User: The target is a PEGA domain-containing protein from Bacteroidota.

Target sequence: MKKQYLLIWLLCLPLLSLAQQKEGRLQLSYAFTGIKEGYNHQEKVDLYLNDKLIYSGPAAAMDEKRAMDVSLPPGTWELRLESWEWYDEQWEAQTVANGYNIDAVWTSTIKVKKKKKLKIDLEFDIAQNEIREL

Starting minibinder: MPDDDTYAVAKWEPDDPGAPPPEYYISGSGDDPPAVRPPADVPGRLYVYPAPTEEEARAIIEARRAAQ

Co-folded model of the target and the binder:
């Protein structure tokens, strides 16, 4: 094998190994509670992994429980979940600064383990401006 | 490993085995990067593959497509 093909092959092996690494699983669910009557508006969440926007969820009413099932390589991950409400024909971050009753931003550092599942269930309590892990 | 990554390859794969092959996208640093936007009420799984450069992210996509 020519030296240049061997080098290319050696570089490709780590990429293939990383891509075929036995992944862990994150099952992340959330629901809003404490919603005032007449305020069950359309909402979506954006999921950031290590400060990169990965997933922008579909719109649904806030009182609907939503979940995402994520396959990730083993390691430490910084999660950020940001809630957005459909208001005045645009998405607006659901924060106290924008006039909402909650700062609907959740962050966590998690450890994803090979062939293991991590389940996180969140409650966004609007009435109390609190995010709880159940 | 994720601390040094500036890019991520992502795909969302519906659970339905009859669905067409999913699209891949590259998410990275910066304002308003591309992201997976799945349809409402369709169950599926999000796959994420970190990469330190855009070139490596594209190589991951090519390798994954070739294995399909």
């Amino acid at each position: 094998m020519k030296k240049q093909y061997l080098l290319i092959w050696l570089l490709c092996l780590p990429l293939l190994s990383l891509a075929q690494q036995k992944e862990g699983r994150l099952q992340l669910s959330y629901a809003f509670t404490g919603i005032k009557e007449g305020y069950n508006h359309q909402e979506k969440v954006d999921l950031y992994l290590n400060d990169k926007l990965i997933y922008s969820g579909p719109a649904a009413a806030m009182d609907e429980k939503r979940a995402m099932d994520v396959s990730l390589p083993p390691g430490t991950w910084e999660l950020r979940l940001e809630s957005w409400e459909w208001y005045d024909e645009q998405w607006e971050a659901q924060t106290v600064a924008n006039g909402y009753n909650i700062d609907a931003v959740w962050t966590s550092t998690i450890k994803v383990k090979k062939k293991k599942k991590l389940k996180i269930d969140l409650e966004f309590d609007i009435a109390q401006n609190e995010i709880r892990e159940l | 490993m994720p601390d040094d990554d500036t890019y991520a390859v992502a795909k969302w794969e519906p659970d339905d085995p009859g669905a067409p092959p999913p699209e891949y996208y590259i998410s990275g640093s910066g304002d308003d990067p591309p992201a997976v936007r799945p349809p409402a009420d369709v169950p599926g799984r999000l796959y994420v593959y970190p990469a330190p450069t855009e070139e490596e992210a594209r190589a991951i996509i090519e390798a994954r497509r070739a294995a399909q």

All structures and outcomes here are computed predictions, not measurements.

Round 1 changes the binder with p.Tyr25Leu, p.Ala35Trp, p.Arg45Asn and p.Val48Gln. On the target, Ala35 touches Leu53, Arg45 salt-bridges Asp69, and Val48 nestles among Leu49, Ile54, Leu72 and Trp77. Is this worth synthesizing for tighter binding?

Expert: No, it is predicted to bind far worse, with no reliable placement. Polar glutamine may suit that hydrophobic patch poorly, though the changes cannot be separated.

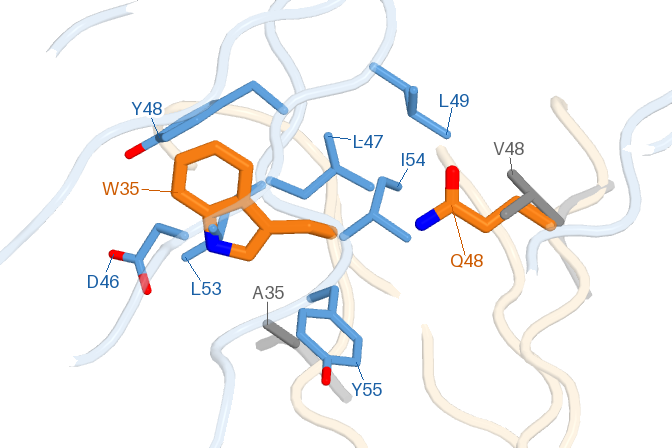
Binder p.Val48Gln and p.Ala35Trp, overlaid on the parent's pose near target Leu49, Leu53 and Ile54, with old side chains gray, new ones orange and target residues blue. In every panel, a dashed line is a polar contact in that particular model; the discussion ignores those that don't recur across predictions.

User: Round 2 tries p.Arg37Met, p.Gly44Asp and p.Arg45Glu. Arg37 rests on target Ser56, while Gly44 and Arg45 adjoin target Asp69. Would you expect these to help engagement?

Expert: No, they should hinder it severely. No dependable pose emerges, perhaps because the new carboxylates repel target Asp69.

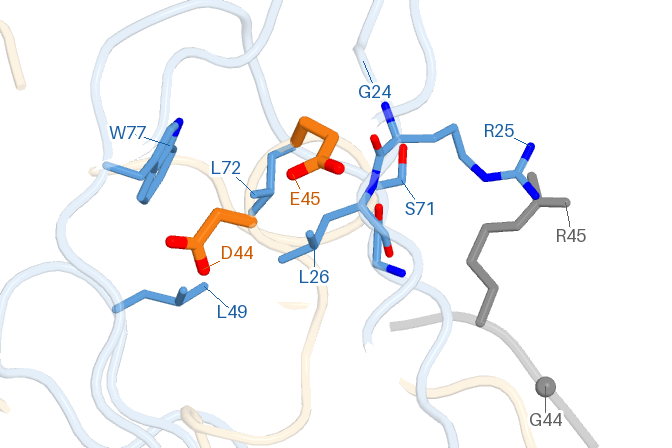
Binder p.Arg45Glu and p.Gly44Asp, overlaid on the parent's pose near target Arg25 and Ser71.

User: Round 3 has p.Arg37Phe, p.Ala40Lys, p.Leu46Tyr and p.Ala63Tyr. On the target, Arg37 meets Ser56, Ala40 meets Pro58, and Leu46 lies against Ile54, Tyr55 and Val70. Would these count as affinity-maturing?

Expert: No, predicted affinity erodes. Tyr46 loses target Ile54, and binder Val36 loses its backbone hydrogen bonds to target Ile54 and Ser56. The larger ring may displace that loop.

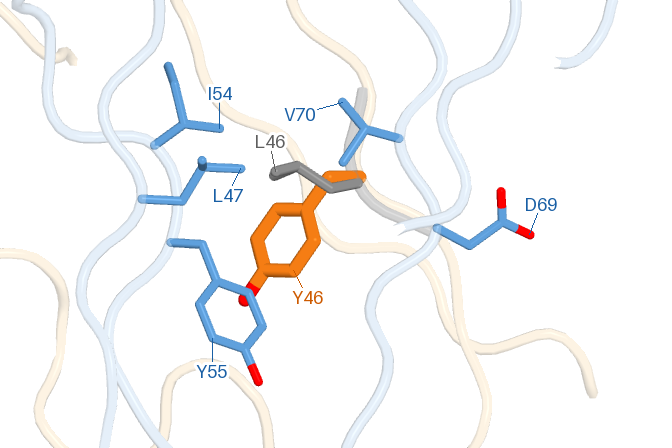
Binder p.Leu46Tyr beside target Ile54, Tyr55 and Val70.

User: Suppose round 4 introduces p.Ser27Thr, p.Val36Ala and p.Arg64Tyr. Ser27 hydrogen-bonds to target Leu53's backbone, Val36 pairs with target Ile54 and Ser56, and Arg64 grazes target Gln20 and Glu23. What happens to binding?

Expert: It is predicted to weaken greatly. Ala36 keeps the pairing, Thr27 trades its bond for packing on target Ile54, and Tyr64 reaches target Leu16 and Ala19. These contacts do not explain so large a drop.

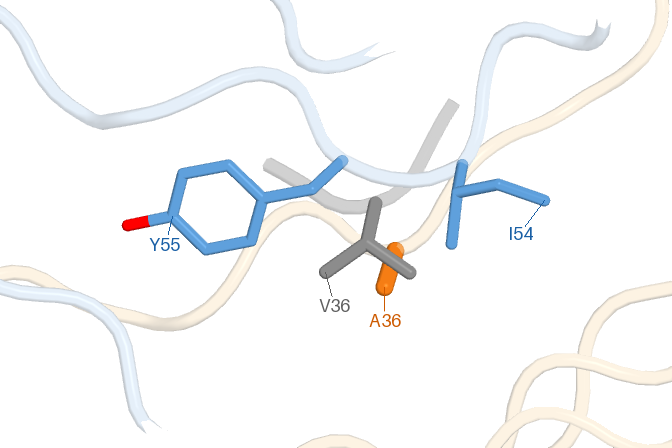
Binder p.Val36Ala beside target Ile54 and Tyr55.

User: Round 5 brings p.Met1Glu, p.Ala8Glu and p.Ser27Lys. Ala8, on the first strand, brushes target Lys52 and Ile54, and Ser27, on the second, bonds to target Leu53. Where does this land relative to the parent sequence?

Expert: Far below it in the predictions, without a trustworthy pose. Charged side chains may be hard to accommodate beside target Leu53 and Ile54.

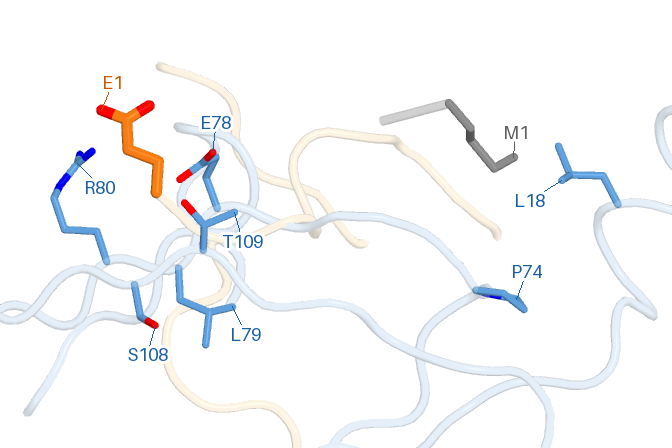
Binder p.Met1Glu, overlaid on the parent's pose near target Glu78 and Arg80.

User: Round 6 tries p.Thr6Pro, p.Ala8Leu, p.Tyr25Phe and p.Ala67Glu. Thr6 and Ala8 skim target Lys52, and the others lack steady contacts. Is the interaction likely to be reinforced?

Expert: No, it is predicted to stay about the same, so the parent sequence stands. Leu8 reaches target Leu49, Lys52, Ile54 and Trp77, but binder Val48 loses target Ile54, possibly offsetting the gain.

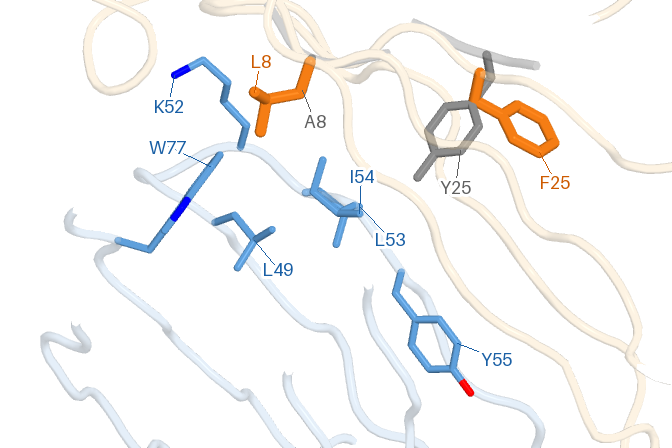
Binder p.Ala8Leu and p.Tyr25Phe near target Leu49, Lys52, Ile54 and Trp77.

User: Round 7 has p.Pro2Leu, p.Ala35Phe and p.Val36Ala. In the binder's loop, Ala35 touches target Leu53 and Val36 pairs with target Ile54 and Ser56. Is it worth making?

Expert: No, it is expected to bind worse. Leu2 finds target Asn50 and Trp77, but Phe35 makes only glancing contact and Ala36 comes away. Since Ala36 stays paired in round 4, the bulky phenylalanine is the likelier cause.

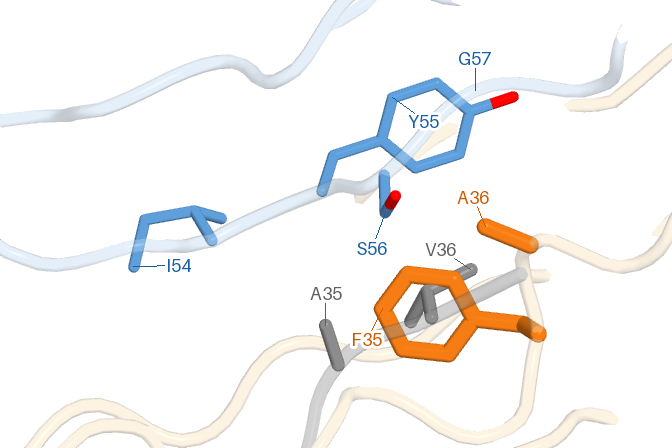
Binder p.Ala35Phe and p.Val36Ala near target Ile54, Tyr55 and Ser56, with the parent overlaid on the new pose.

User: Round 8 combines p.Asp3Pro, p.Asp4Asn, p.Ser27Ala and p.Gly28Arg. Asp3 grazes target Asn50, Ser27 bonds to target Leu53, and Gly28 grazes target Lys52. Should these help engagement?

Expert: Yes, they are predicted to help, and this becomes the parent sequence. Ala27 gives up the hydrogen bond, yet binder Ala8 now packs against target Lys52 and binder Ala35 against target Ile54. A smaller residue 27 may allow closer seating, though no change is isolated.

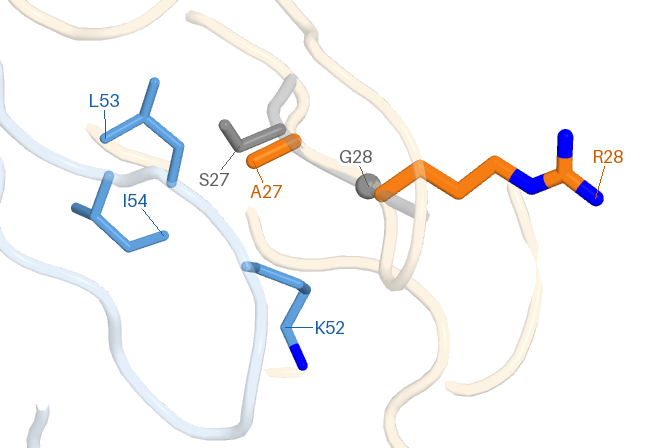
Binder p.Ser27Ala and p.Gly28Arg beside target Lys52, Leu53 and Ile54.

User: Round 9 applies p.Ala8Tyr, p.Arg28His, p.Ala35Ser and p.Leu46Phe. Ala8 and Arg28 adjoin target Lys52, while Ala35 and Leu46 both contact target Ile54 and Tyr55. Do these mature affinity?

Expert: No, predicted affinity falls steeply. Tyr8 and His28 gain hydrogen bonds, but Ser35 detaches, Phe46 loses target Ile54, and binder Val36 unpairs. This echoes round 3, suggesting that a ring at 46 disturbs the loop.

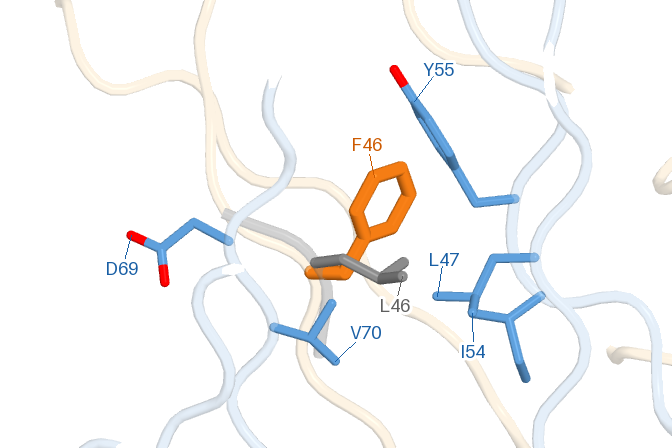
Binder p.Leu46Phe beside target Ile54, Tyr55 and Val70.

User: Suppose round 10 adds p.Ser29Asp, p.Arg37His and p.Arg64Phe. On the target, Ser29 skims Asn50 through Lys52, Arg37 skims Ser56, and Arg64 hydrogen-bonds to Gln21. What happens?

Expert: Modelled binding weakens. Asp29 salt-bridges target Lys52, His37 bonds to target Ser56, and Phe64 meets target Leu16. However, binder Val48 and Pro50 lose target Leu72 and Trp77, and the cause of the decline is unclear.

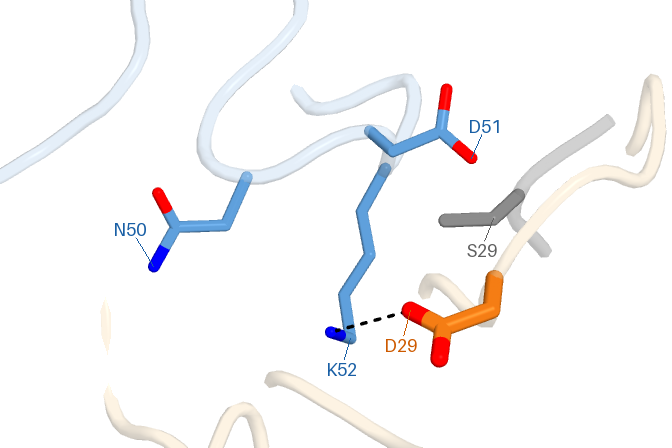
Binder p.Ser29Asp beside target Asn50, Asp51 and Lys52.

User: Round 11 tries p.Ala27Arg, p.Pro38Leu, p.Arg45Trp and p.Leu46Asp. On the target, Ala27 brushes Leu53, Pro38 and Leu46 touch Tyr55, and Arg45 bridges to Asp69. Where does it land?

Expert: Far below the parent sequence, with no credible pose predicted. Asp46 would put a charge against hydrophobic target Ile54 and Val70, and Arg27 may crowd the interface.

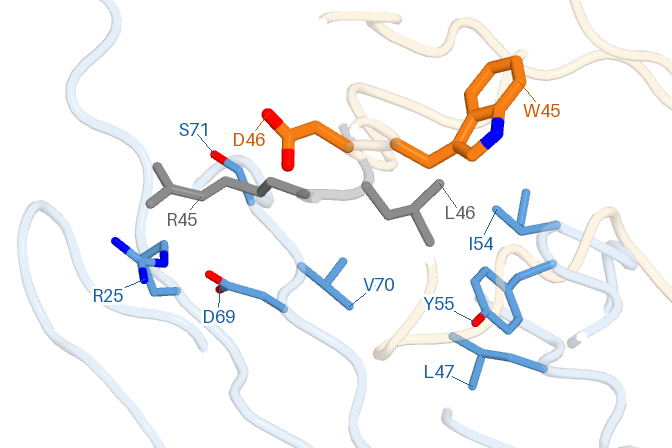
Binder p.Leu46Asp and p.Arg45Trp, overlaid on the parent's pose near target Ile54, Asp69 and Val70.

User: Round 12 has p.Met1Ser, p.Ser29Tyr, p.Ala35Ile and p.Val48Trp. On the target, Met1 grazes Thr76, Ser29 grazes Asp51, Ala35 lies along Leu53 through Tyr55, and Val48 sits between Leu49 and Trp77. Do these reinforce the interaction?

Expert: No, it is predicted to be badly undermined, with no settled pose. Tryptophan and isoleucine may overfill spaces that suit valine and alanine.

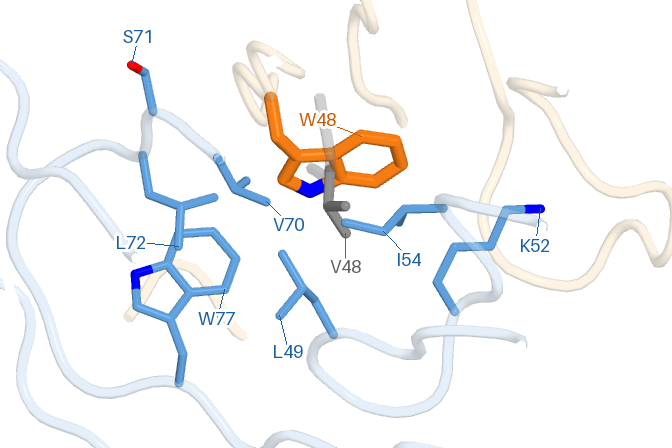
Binder p.Val48Trp among target Leu49, Ile54, Leu72 and Trp77.

User: Round 13 brings p.Pro33Tyr, p.Ala35Ile, p.Arg45Leu and p.Leu46Thr. Pro33 and Ala35 adjoin target Leu53, while Arg45 and Leu46 run along target Asp69 through Ser71. Is this worth synthesizing?

Expert: No, predicted binding is far worse, and the placement is uncertain. Ile35 may again crowd the loop, and the shorter, polar Thr46 may cover target Ile54 and Val70 poorly.

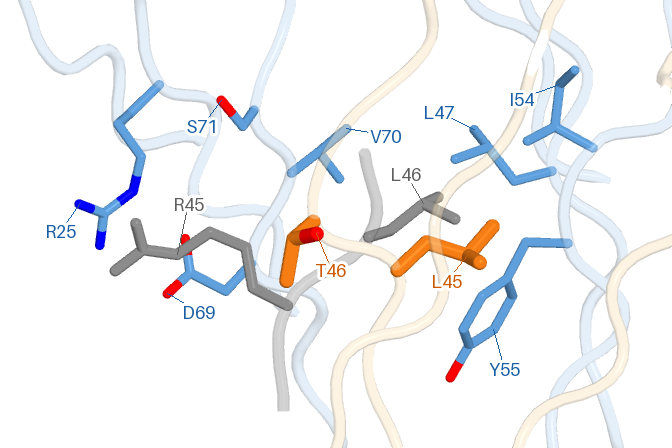
Binder p.Arg45Leu and p.Leu46Thr, overlaid on the parent's pose near target Arg25, Asp69 and Val70.

User: Round 14 tries p.Tyr7Trp, p.Ala40Leu and p.Leu46Tyr. On the target, Tyr7 skims Lys52, Ala40 touches Pro58, and Leu46 covers Ile54, Tyr55 and Val70. Would you expect better engagement?

Expert: No, it should suffer greatly. Leu40 adds target Ala60, but Tyr46 loses target Ile54 and binder Val36 unpairs again. That recurrence with different accompanying changes points to the ring at 46.

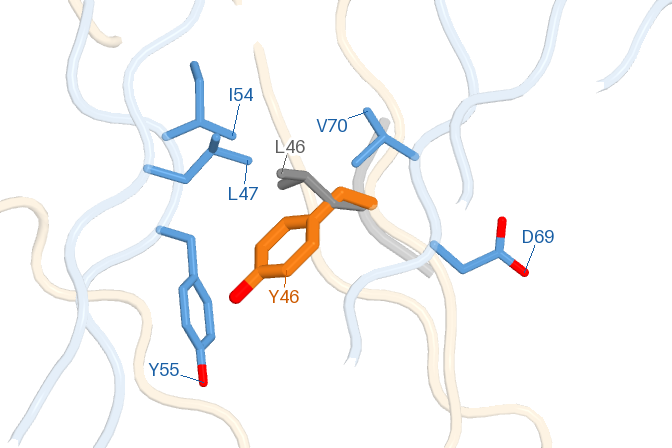
Binder p.Leu46Tyr near target Ile54, Tyr55 and Val70.

User: Round 15 combines p.Ala8Leu, p.Pro33Gln and p.Arg37Ala. Ala8 rests on target Lys52, while Pro33 and Arg37 graze target Leu53 and Ser56. Are these affinity-maturing?

Expert: Yes, predicted affinity improves, making this the parent sequence. Leu8 packs against target Leu49, Lys52, Ile54 and Trp77, binder Ala10 gains target Ile54, and binder Ser29 hydrogen-bonds to target Asp51, although binder Val48 and Pro50 lose some packing. Leucine plausibly fills the hydrophobic patch, but it comes with no gain in round 6, so context seems to matter.

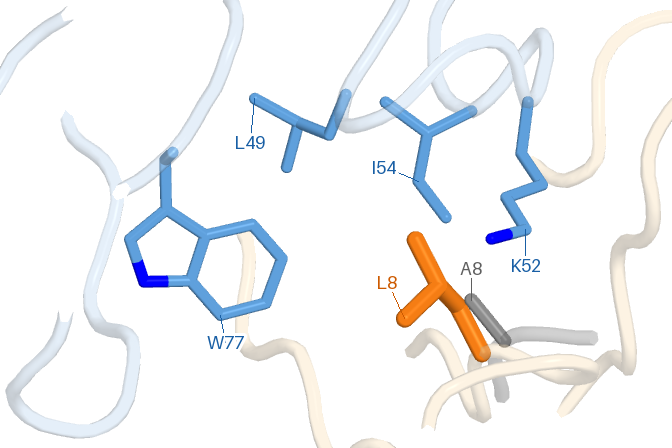
Binder p.Ala8Leu among target Leu49, Lys52, Ile54 and Trp77.

User: Suppose round 16 introduces p.Thr6Tyr, p.Ala35Glu and p.Arg64Leu. Thr6 brushes target Lys52, Ala35 makes backbone bonds with target Leu53 and Ile54, and Arg64 brushes target Glu23. What happens to binding?

Expert: It is expected to weaken. Glu35 loses contact, binder Ser29 releases target Asp51, and binder Asp5 loses its salt bridge to target Lys52. A long, charged residue probably fits this close approach poorly.

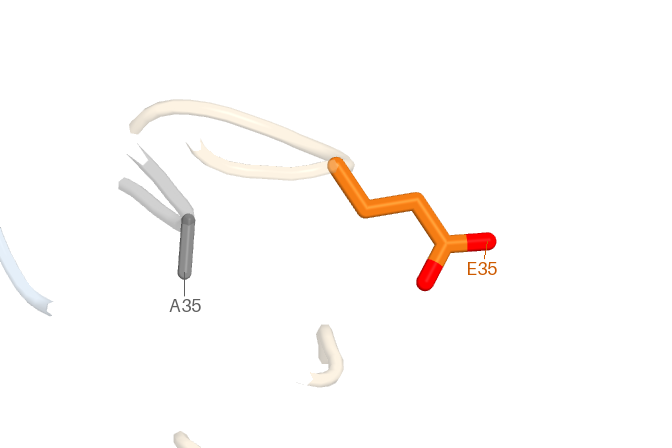
Binder p.Ala35Glu, with the parent overlaid on the new pose and no target residue near enough to draw.

User: Round 17 has p.Ala27Pro, p.Asp32Lys, p.Gly44Met and p.Pro50Asp. On the target, Ala27 and Asp32 skim Leu53, Gly44 skims Asp69, and Pro50 rests on Pro73. How does it compare with the parent sequence?

Expert: It is predicted to land far below. Pro27 touches target Ile54, but Asp50 scarcely reaches target Pro73, and binder Asp5 loses its bonds to target Asn50 and Lys52. Proline, lacking a backbone NH, may distort the second strand.

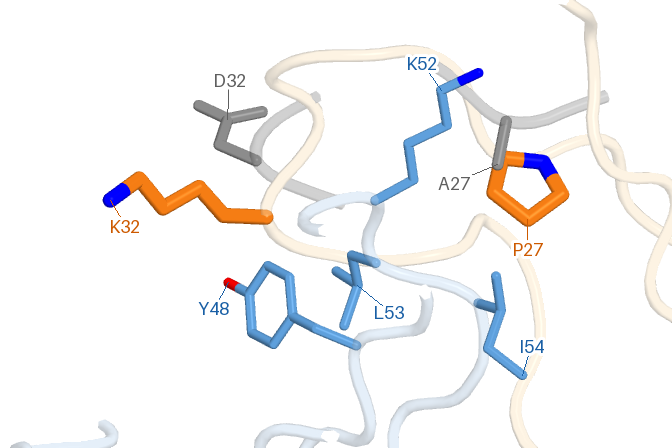
Binder p.Ala27Pro and p.Asp32Lys near target Lys52, Leu53 and Ile54.

User: Round 18 tries p.Ser29Asp, p.Arg45Leu and p.Ala63Ile. Ser29 bonds to target Asp51, and Arg45 bridges to target Asp69 while lying near the like-charged target Arg25. Is the interaction reinforced?

Expert: No, predicted binding is about unchanged, and the parent sequence stays. Asp29 salt-bridges target Lys52 instead, while Leu45 packs against target Arg25 and Asp69 through Ser71. The Arg45 bridge seems dispensable, perhaps because leucine keeps the packing and removes the repulsion.

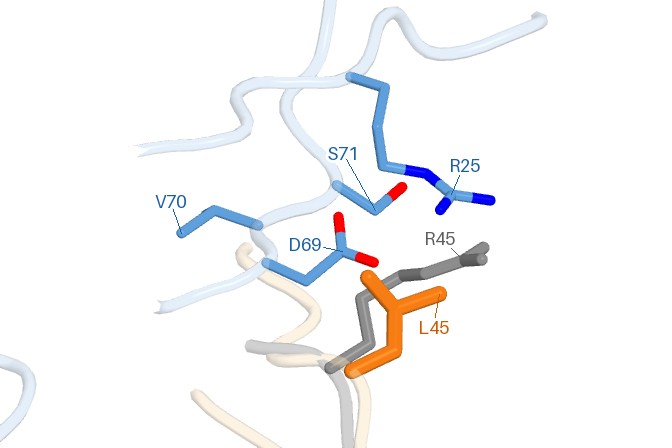
Binder p.Arg45Leu beside target Arg25, Asp69, Val70 and Ser71.

User: Which design is best overall, and what does this target want?

Expert: The round 15 design, which also carries the round 8 changes, is predicted to bind far better than the start, with a confidently modelled interface.

Final sequence: MPPNDTYLVAKWEPDDPGAPPPEYYIARSGDDQPAVAPPADVPGRLYVYPAPTEEEARAIIEARRAAQ

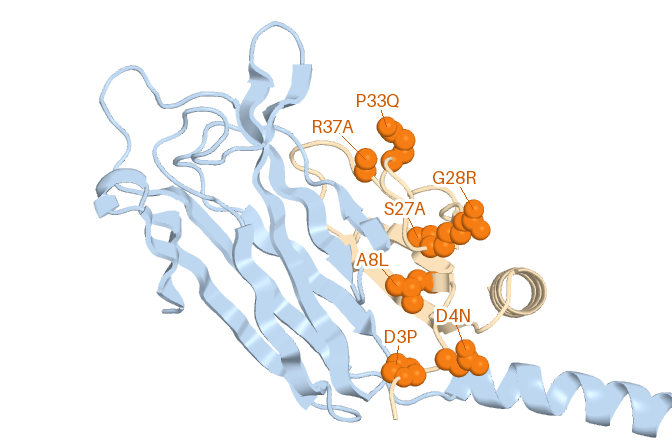
The final complex, with the target pale blue, the binder pale orange and side chains that differ from the start as orange spheres.

The predictions favor backbone pairing along two target strands: binder Ala35 and Val36 with target Leu53, Ile54 and Ser56, and binder Leu46 and Val48 with target Asp69 and Ser71. They favor medium aliphatic side chains at binder positions 8, 46 and 48, covering target Leu49, Ile54, Val70 and Trp77, and small alanines at 27 and 35. At the rim, binder Asp5 and Ser29 supply polar contacts to target Asn50 through Lys52, binder Pro38 and Pro50 rest on target Tyr55 and Pro73, and binder position 45 accepts arginine or leucine.

Since changes always come in groups, the cautions are inferences. The predictions disfavor rings or polar residues at binder 46, glutamine or tryptophan at 48, anything larger than alanine at 27 or 35, and added acids near target Asp69.